# A minibinder for the sugar phosphatase GmhB

The only acidic residue in this site is an aspartate on a helix, with a cysteine, a histidine and a leucine close by on the same helix and a short strand rich in arginine alongside. The target is D,D-heptose 1,7-bisphosphate phosphatase, a bacterial enzyme that helps make the heptose used in lipopolysaccharide. The structures and the effects on binding described here all come from a structure prediction model; they are presumably sensible guesses, and nothing was measured.

Target sequence: MVILDRDGVINHDSEAYIRSPDEWEPIDGAIEAVASLSQGGIDVVVATNQAGVAKGIFNQATLDAIHCKLLNCVQARGGVIRRIYCCTHHPEAGCQCRKPQPGMLRAACGDFGVLPSETIFVGDSMRDLLAAEGAGCIPALVKTGNGVKTLATANIPAGTMVFDSLETFSGWYLSDFSAPRAR

Starting binder, 69 residues: MSARERARARARARARERGGGANAPQVYEVFPLADGTLDYFVYPADAPYDDALERRFRRHIERRNRERQ

The two are predicted to dock like this:
Amino acid sequence: MVILDRDGVINHDSEAYIRSPDEWEPIDGAIEAVASLSQGGIDVVVATNQAGVAKGIFNQATLDAIHCKLLNCVQARGGVIRRIYCCTHHPEAGCQCRKPQPGMLRAACGDFGVLPSETIFVGDSMRDLLAAEGAGCIPALVKTGNGVKTLATANIPAGTMVFDSLETFSGWYLSDFSAPRAR
Amino acid sequence: MSARERARARARARARERGGGANAPQVYEVFPLADGTLDYFVYPADAPYDDALERRFRRHIERRNRERQ
Repeated sequence: MVILDRDGVINHDSEAYIRSPDEWEPIDGAIEAVASLSQGGIDVVVATNQAGVAKGIFNQATLDAIHCKLLNCVQARGGVIRRIYCCTHHPEAGCQCRKPQPGMLRAACGDFGVLPSETIFVGDSMRDLLAAEGAGCIPALVKTGNGVKTLATANIPAGTMVFDSLETFSGWYLSDFSAPRAR
Repeated sequence: MSARERARARARARARERGGGANAPQVYEVFPLADGTLDYFVYPADAPYDDALERRFRRHIERRNRERQ
């Protein structure tokens, strides 16, 4: 299993929220990367913060339409995202699921019966890296989205792997990390 | 739903209870319909996985399959 952030990893991020399916745009090569992981026998899961719902910036039906577009794009390339874990809480709610809290990553590992220490979470922000560290997952940083800015931060978790994009990550994962059974 | 699928679902419910509360995340569970089209079922991650949720999920699948006939 691999866990992916959505914004800045799969799709282009926005300083304003992604507020409609039309504003949701894949990063070049990202959908193909997701499909390649899935076709390689890897369960692919998404963990995303979507506080825009609690803030009233967009509604649940809009969020569902965005996720439907994502799922359809991946299916069109022969892949499957098994699950999307989505925190729609207000940032001030104090929940345990909004990244950097590890709740979504812990839920995904428990649900799929996998060891966190063998599970990579791919993100673009410090919140993603801290959520991975807090869950005992392996943090991976992509330089898309906020990733270049995040990499410049002095306190990123030790042992964080760094990739140019989700596409570069997937190529490495399928050749090197998913190792001994298939390679 | 097979016995293995039910056992996995109960393990998910126990894991959510340990990590969740009233502020649990949403889950989009993705599954194929009879025609191979992917669909999803949305539920709170802290919802107890019991016979009622399993029946809701089965009814959802059956309804979606009929809608695509």

The aspartate is Asp64 of the target. Its helix also carries Gln60, His67, Cys68, Leu71, Asn72 and Gln75, and the neighbouring strand runs through Arg83, Ile84, Tyr85 and Cys86. In the starting model, the binder's first strand (Gln26 to Val30) paired with that strand through backbone hydrogen bonds, while its second strand (Gly36 to Tyr40) lay over Cys68, Leu71 and Gln75. A loop at Asn23 to Pro25 reached the target's His89, Cys95, Cys97 and Met104.

## Tyr28→Phe with Glu29→Ile

This candidate changed two neighbours on the binder's first strand, and was far less likely to bind, by the model. Tyr28 had hydrogen-bonded to the target's Gln60, Asp64 and His67, and Glu29 had formed a salt bridge with Arg83. Neither replacement can make those polar contacts, which may be why no trustworthy placement emerged. The starting binder remained the working design.

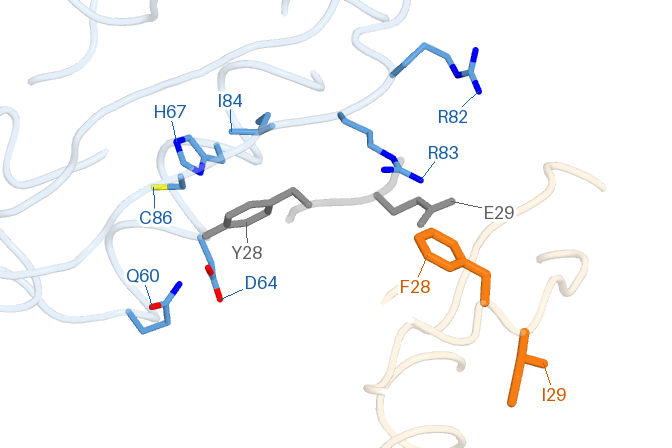
Old side chains in gray and new ones in orange for Tyr28→Phe and Glu29→Ile, laid onto the earlier pose, with target residues in blue including Gln60, Asp64, His67 and Arg83. The close-ups each come from a single predicted structure, whose polar contacts are dashed; a bond that most other predictions lack is treated as absent in the text.

## Val30→Tyr with Tyr40→Val

Here an aliphatic and an aromatic residue changed places across the binder's two strands. Binding was predicted to diminish greatly. Val30 had sat against the target's Leu71, Ile81 and Arg82, and Tyr40 against Cys68 and Leu71. The bulkier tyrosine may not have fitted at position 30, but the model gave no dependable pose to check. The candidate was dropped.

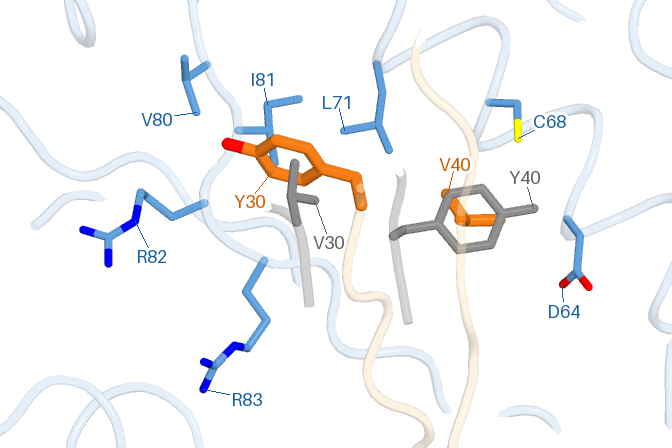
Val30→Tyr and Tyr40→Val, with target residues including Cys68, Leu71, Ile81 and Arg82.

## Val30→Pro

This single change at the end of the paired strand was predicted to leave binding about where it was. Pro30 kept Leu71 and Arg82 of the target but lost Ile81 and the backbone hydrogen bond with Arg82, as expected of a residue with no backbone NH. Nearby, Leu38 gained contact with Leu71 and a backbone hydrogen bond to Asn72, which may have offset the loss. The working design did not change.

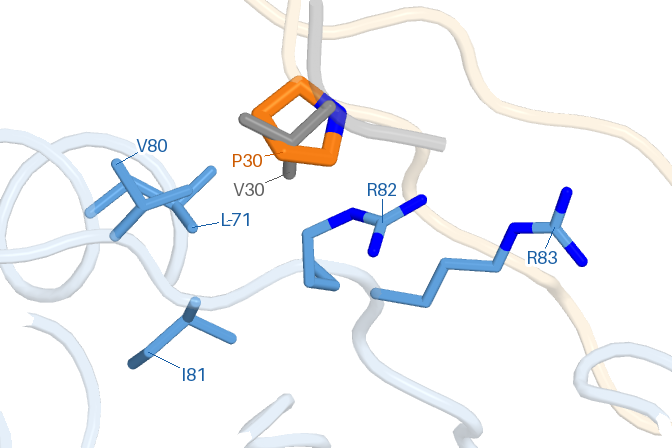
Val30→Pro, with target residues including Leu71, Ile81 and Arg82.

## Asn23→His

A change in the binder's loop, this one made no real difference to predicted binding. Asn23 had touched the target's His89 and Cys95; His23 kept only Cys95. One polar side chain replaced another at the rim, so a small effect seems reasonable. Asn23 stayed.

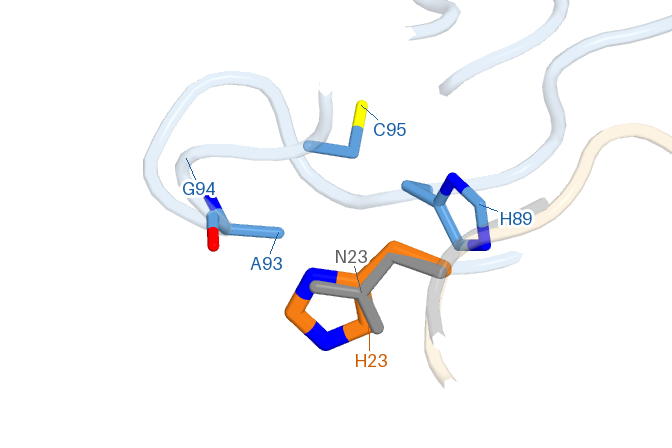
Asn23→His, with target residues His89, Ala93, Gly94 and Cys95.

## Tyr28→Phe with Leu38→Tyr

One change removed a hydroxyl from the binder's first strand and the other added one to its second. The candidate was less likely to bind, by the model. Phe28 still lay against Asp64, His67 and Ile84 but had none of the side-chain hydrogen bonds of Tyr28. Tyr38 made new ones, to Asn72 and to the backbone of Cys68. These apparently did not make up for what was lost at position 28, though the pair was not separated. Neither change was kept.

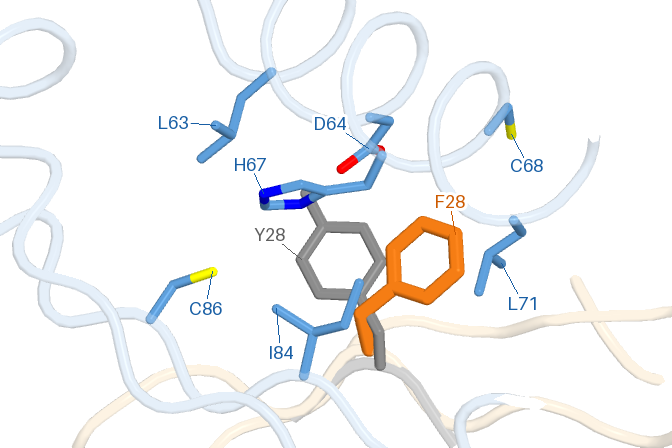
Tyr28→Phe, with target residues including Asp64, His67, Leu71 and Ile84.

## Asn23→His with Leu38→Ile and Val42→Arg

This candidate combined the loop histidine with two changes on the second strand, and was predicted to boost binding. Val42 had made no steady contact, whereas Arg42 lay against Gln60 and formed a salt bridge with Asp64. Ile38 kept Gln75, and His23 made only light contacts. Since the histidine had done little alone, the new charge pairing is a likely contributor, but Ile38 could also have helped. All three changes entered the working design.

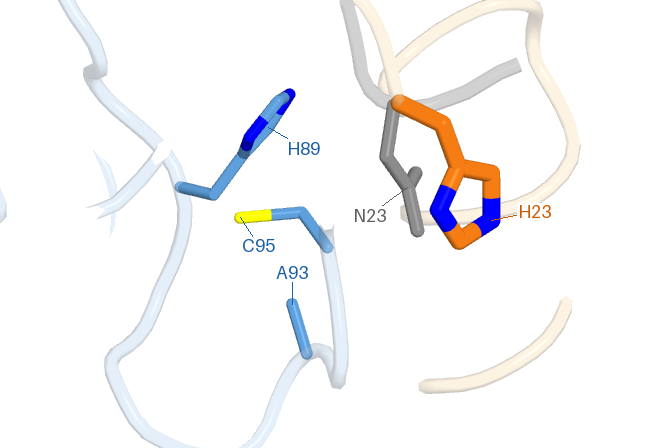
Asn23→His, with target residues His89, Ala93 and Cys95.

## Val30→Pro on the new background

The same proline was tried in the updated binder, where it was more likely to bind, by the model. Pro30 again kept Leu71 and Arg82 and gave up Ile81. This time Val30 had no backbone hydrogen bond with Arg82 to lose, which may be why proline fared better than before. Ile38 also gained contact with Leu71, and its backbone hydrogen bond moved from Gln75 to Asn72. Pro30 joined the working design.

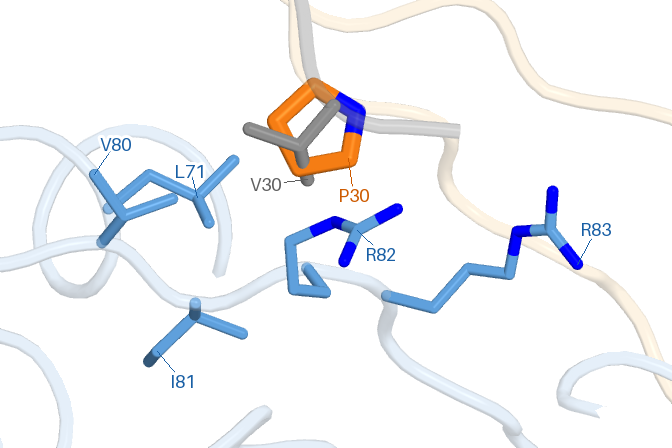
Val30→Pro in the updated binder, with target residues including Leu71, Ile81 and Arg82.

## Tyr28→Arg with Ile38→Leu and Arg42→Lys

Three interface positions changed at once, and predicted binding fell sharply. Tyr28 had combined ring contacts with hydrogen bonds to Gln60 and Asp64. Lys42 kept the positive charge of Arg42, so the loss of the aromatic ring at position 28 is one plausible cause, but no reliable pose was left to confirm it. The working design stood.

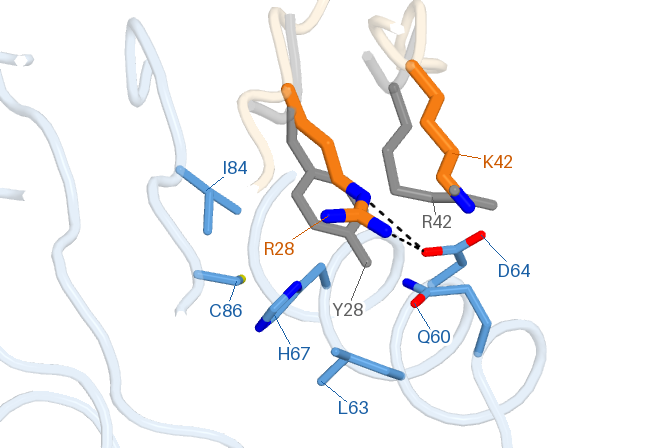
Tyr28→Arg and Arg42→Lys, with target residues including Gln60, Asp64, His67 and Ile84.

## Ala22→Leu with Asp39→Ala and Arg42→Gln

These changes touched the loop and the second strand, and the result was far less likely to bind, by the model. Ala22 and Asp39 had made only faint contacts, with His89 and Leu71. Arg42 had held the salt bridge with Asp64, which an uncharged glutamine cannot form. That may account for much of the drop, though the changes came together and gave no credible pose. None was adopted.

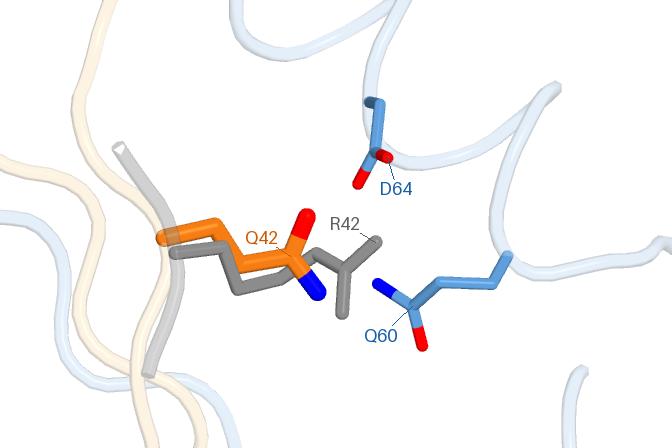
Arg42→Gln, with target residues Gln60 and Asp64.

## Pro25→Ala with Glu29→Ile and Pro30→Met

All three changes fell on or beside the first strand, and they were predicted to diminish binding severely. Ala25 kept the target's Cys97 and Met104. Ile29 exchanged the salt bridge with Arg83 for simple packing, Met30 lost Arg82, and Ile38 lost its backbone hydrogen bond to Asn72 as the whole pose moved. The loss of polar contacts may have mattered, but no single change can be blamed. Pro25, Glu29 and Pro30 remained.

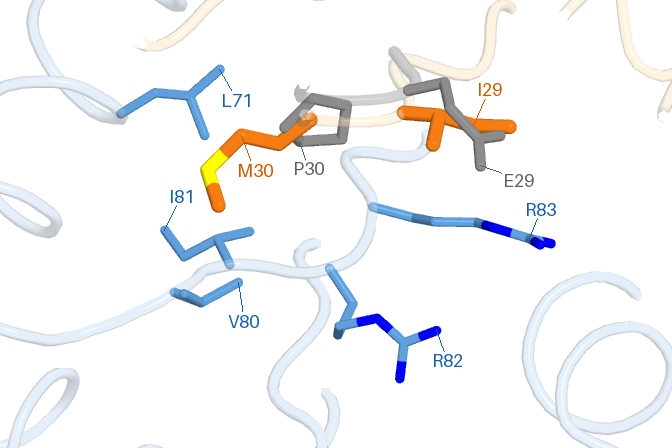
Pro30→Met and Glu29→Ile, with target residues including Leu71, Arg82 and Arg83.

## Arg12→Asp with Arg16→Ile and Tyr40→Ala

Two changes lay on the binder's first helix, away from the target, and one on its second strand. Predicted binding hardly moved. Tyr40 had by now a hydrogen bond to Asp64 and contact with Cys68; Ala40 only grazed Cys68 and Leu71. Tyr28 gained contact with Cys86 as the pose shifted, which may have compensated. The working design was left alone.

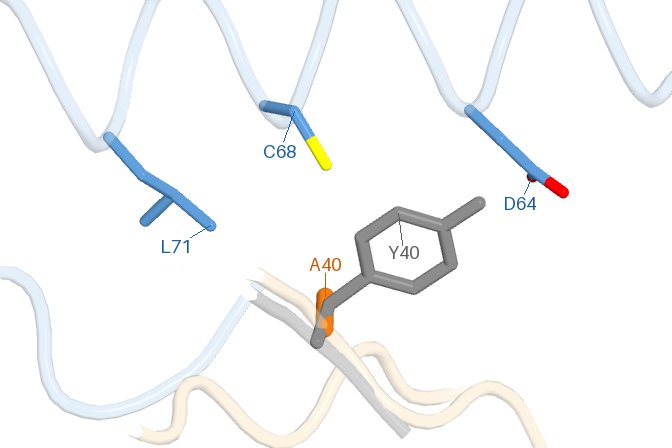
Tyr40→Ala, with target residues Asp64, Cys68 and Leu71.

## Pro32→Arg with Tyr40→Ala

The same alanine was paired with an arginine at the end of the first strand, and this candidate was predicted to boost binding. Arg32 made just a light contact with Gln75, and Tyr28 again gained Cys86 while Tyr40's hydrogen bond to Asp64 disappeared. These contacts do not clearly explain the gain, nor show which change earned it. Both were carried forward.

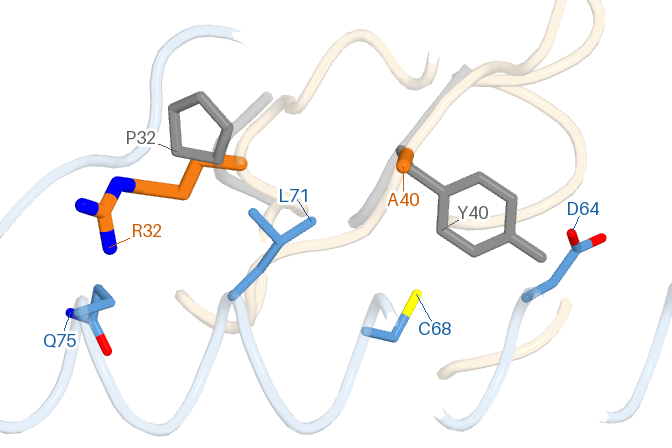
Tyr40→Ala and Pro32→Arg, with target residues Asp64, Cys68, Leu71 and Gln75.

## Pro25→Ala with Glu29→Leu

One change trimmed the loop and the other put a greasy side chain opposite Arg83. By the model, the candidate was more likely to bind. Ala25 held the same two contacts as Pro25. Leu29 gave up the salt bridge but still lay against Arg83, and Ile38 gained Asn72. Packing against the carbon chain of the arginine may have repaid the lost charge pairing, but the two changes were not separated. Both entered the working design.

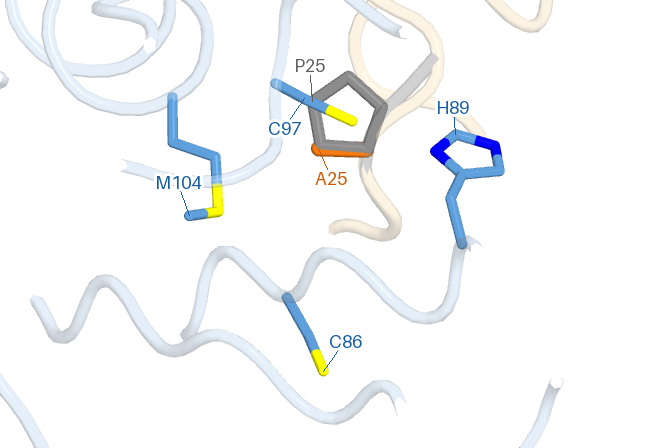
Pro25→Ala, with target residues Cys86, His89, Cys97 and Met104.

## Gly20→Gln with His23→Met and Asp39→Tyr

These changes spanned the end of the first helix, the loop and the second strand, and predicted binding dropped heavily. Met23 actually gained Ala93 and Cys95, and Ala24 gained a backbone hydrogen bond to His89. Tyr39 lost the faint touch of Asp39 on Cys68 and Leu71. The contacts do not explain so large a loss. The candidate was set aside.

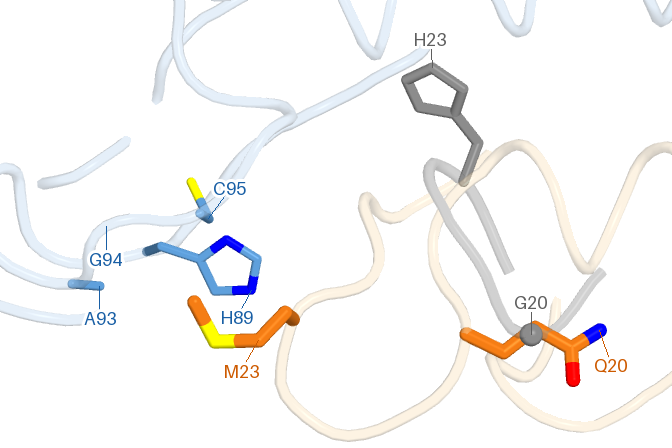
His23→Met and Gly20→Gln, with the old binder laid onto the new pose and target residues His89, Ala93, Gly94 and Cys95.

## Pro30→Val with Ile38→Leu and Arg42→Val

Three contact positions received plain aliphatic side chains, and the candidate was far less likely to bind, by the model. Val30 lost Arg82, Leu38 lost its packing on Asn72, and Val42 merely brushed Asp64. Losing the charge opposite Asp64 is a probable part of the cause, though the other two changes may share it. Pro30, Ile38 and Arg42 stayed.

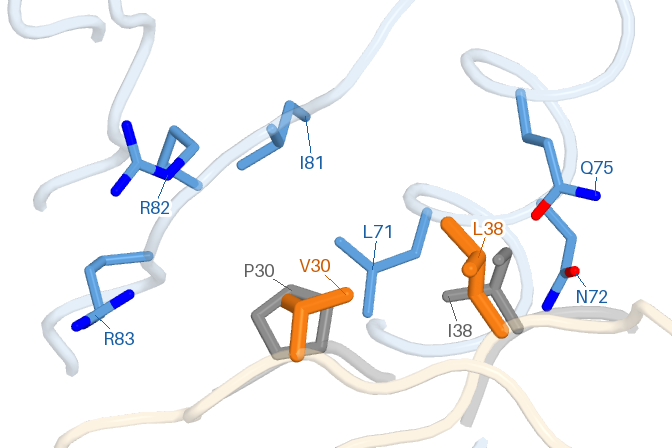
Ile38→Leu and Pro30→Val, with target residues including Leu71, Asn72, Gln75 and Arg82.

## Ala7→Glu with Phe57→Val

Both changes sat on the binder's helices, clear of the target, and left predicted binding essentially level. Neither the old nor the new side chains made steady contact with the target, which fits the lack of effect. The working design was unchanged.

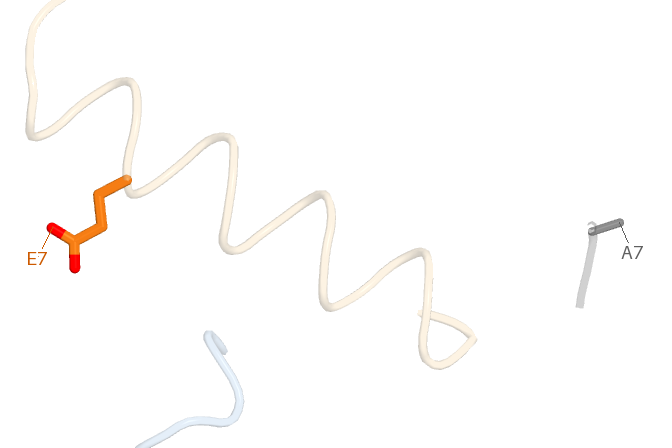
Ala7→Glu, with the old binder laid onto the new pose and no target residue close enough to be drawn.

## Gly21→Gln with Gln26→Asn and Tyr43→Asp

This candidate altered the loop and both strands, and was predicted to diminish binding by a wide margin. Asn26 kept its backbone pairing with Cys86 but lost the side-chain hydrogen bond to Gln60, perhaps because asparagine is shorter. Asp43 lost the light touch of Tyr43 on Arg83, and Ile38 lost its packing on Asn72. The shares of the three changes remain unknown, and none was kept.

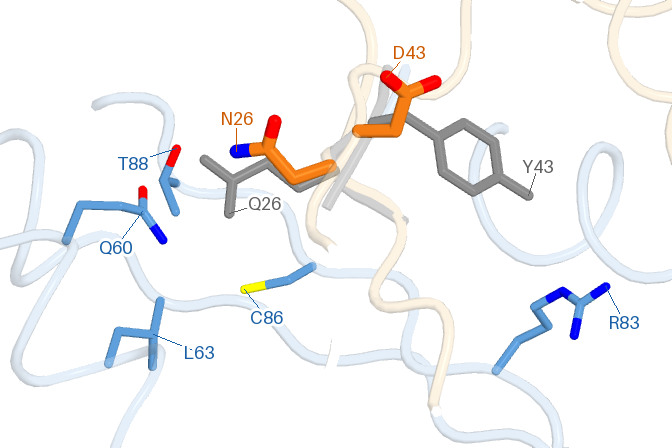
Gln26→Asn and Tyr43→Asp, with target residues including Gln60, Arg83 and Cys86.

## The final design

The working design after Pro25→Ala and Glu29→Leu was the best overall. It differs from the start by Asn23→His, Pro25→Ala, Glu29→Leu, Val30→Pro, Pro32→Arg, Leu38→Ile, Tyr40→Ala and Val42→Arg. It is predicted to be far more likely to bind than the starting binder, and its modelled interface is a confident one.

Final binder: MSARERARARARARARERGGGAHAAQVYLPFRLADGTIDAFRYPADAPYDDALERRFRRHIERRNRERQ

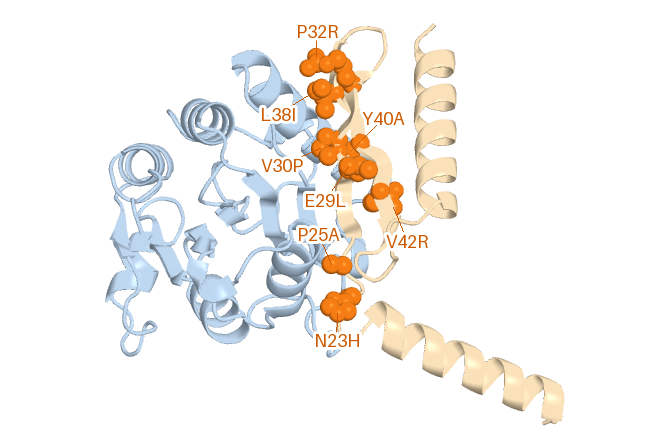
The whole final complex, with the target in pale blue, the binder in pale orange, and the side chains that differ from the start as orange spheres.

## What this target wants from a binder

The predictions favor a strand that pairs with the target's Ile84 and Cys86, with tyrosine at position 28 to lie against Asp64, His67 and Ile84 and hydrogen-bond to Gln60 and Asp64. Every candidate that replaced this tyrosine, with phenylalanine or arginine, fared worse, though always alongside other changes. Gln26 is best kept too, since its side chain reaches Gln60.

Opposite Asp64, position 42 calls for a positive charge. Arginine arrived in a gain, and candidates that took it to glutamine or valine lost heavily; lysine also appeared in a losing candidate, but beside the loss of Tyr28, so it remains untested on its own.

Near Leu71 and Arg82, proline suits position 30: alone it was neutral at first and helpful later, while tyrosine, methionine and a return to valine all came in losing combinations. Position 38 favors a compact aliphatic residue, with isoleucine in the best design. At position 29, leucine against Arg83 came with a gain, but isoleucine only with losses, so greasiness alone is no guarantee. Small residues appear to suffice at positions 25 and 40.

The things to avoid are stripping polar groups from the side facing Gln60 and Asp64, and judging a change by its contact count: methionine at position 23 came with added contacts in a candidate that did far worse. Changes on the helices away from the target are predicted to matter little.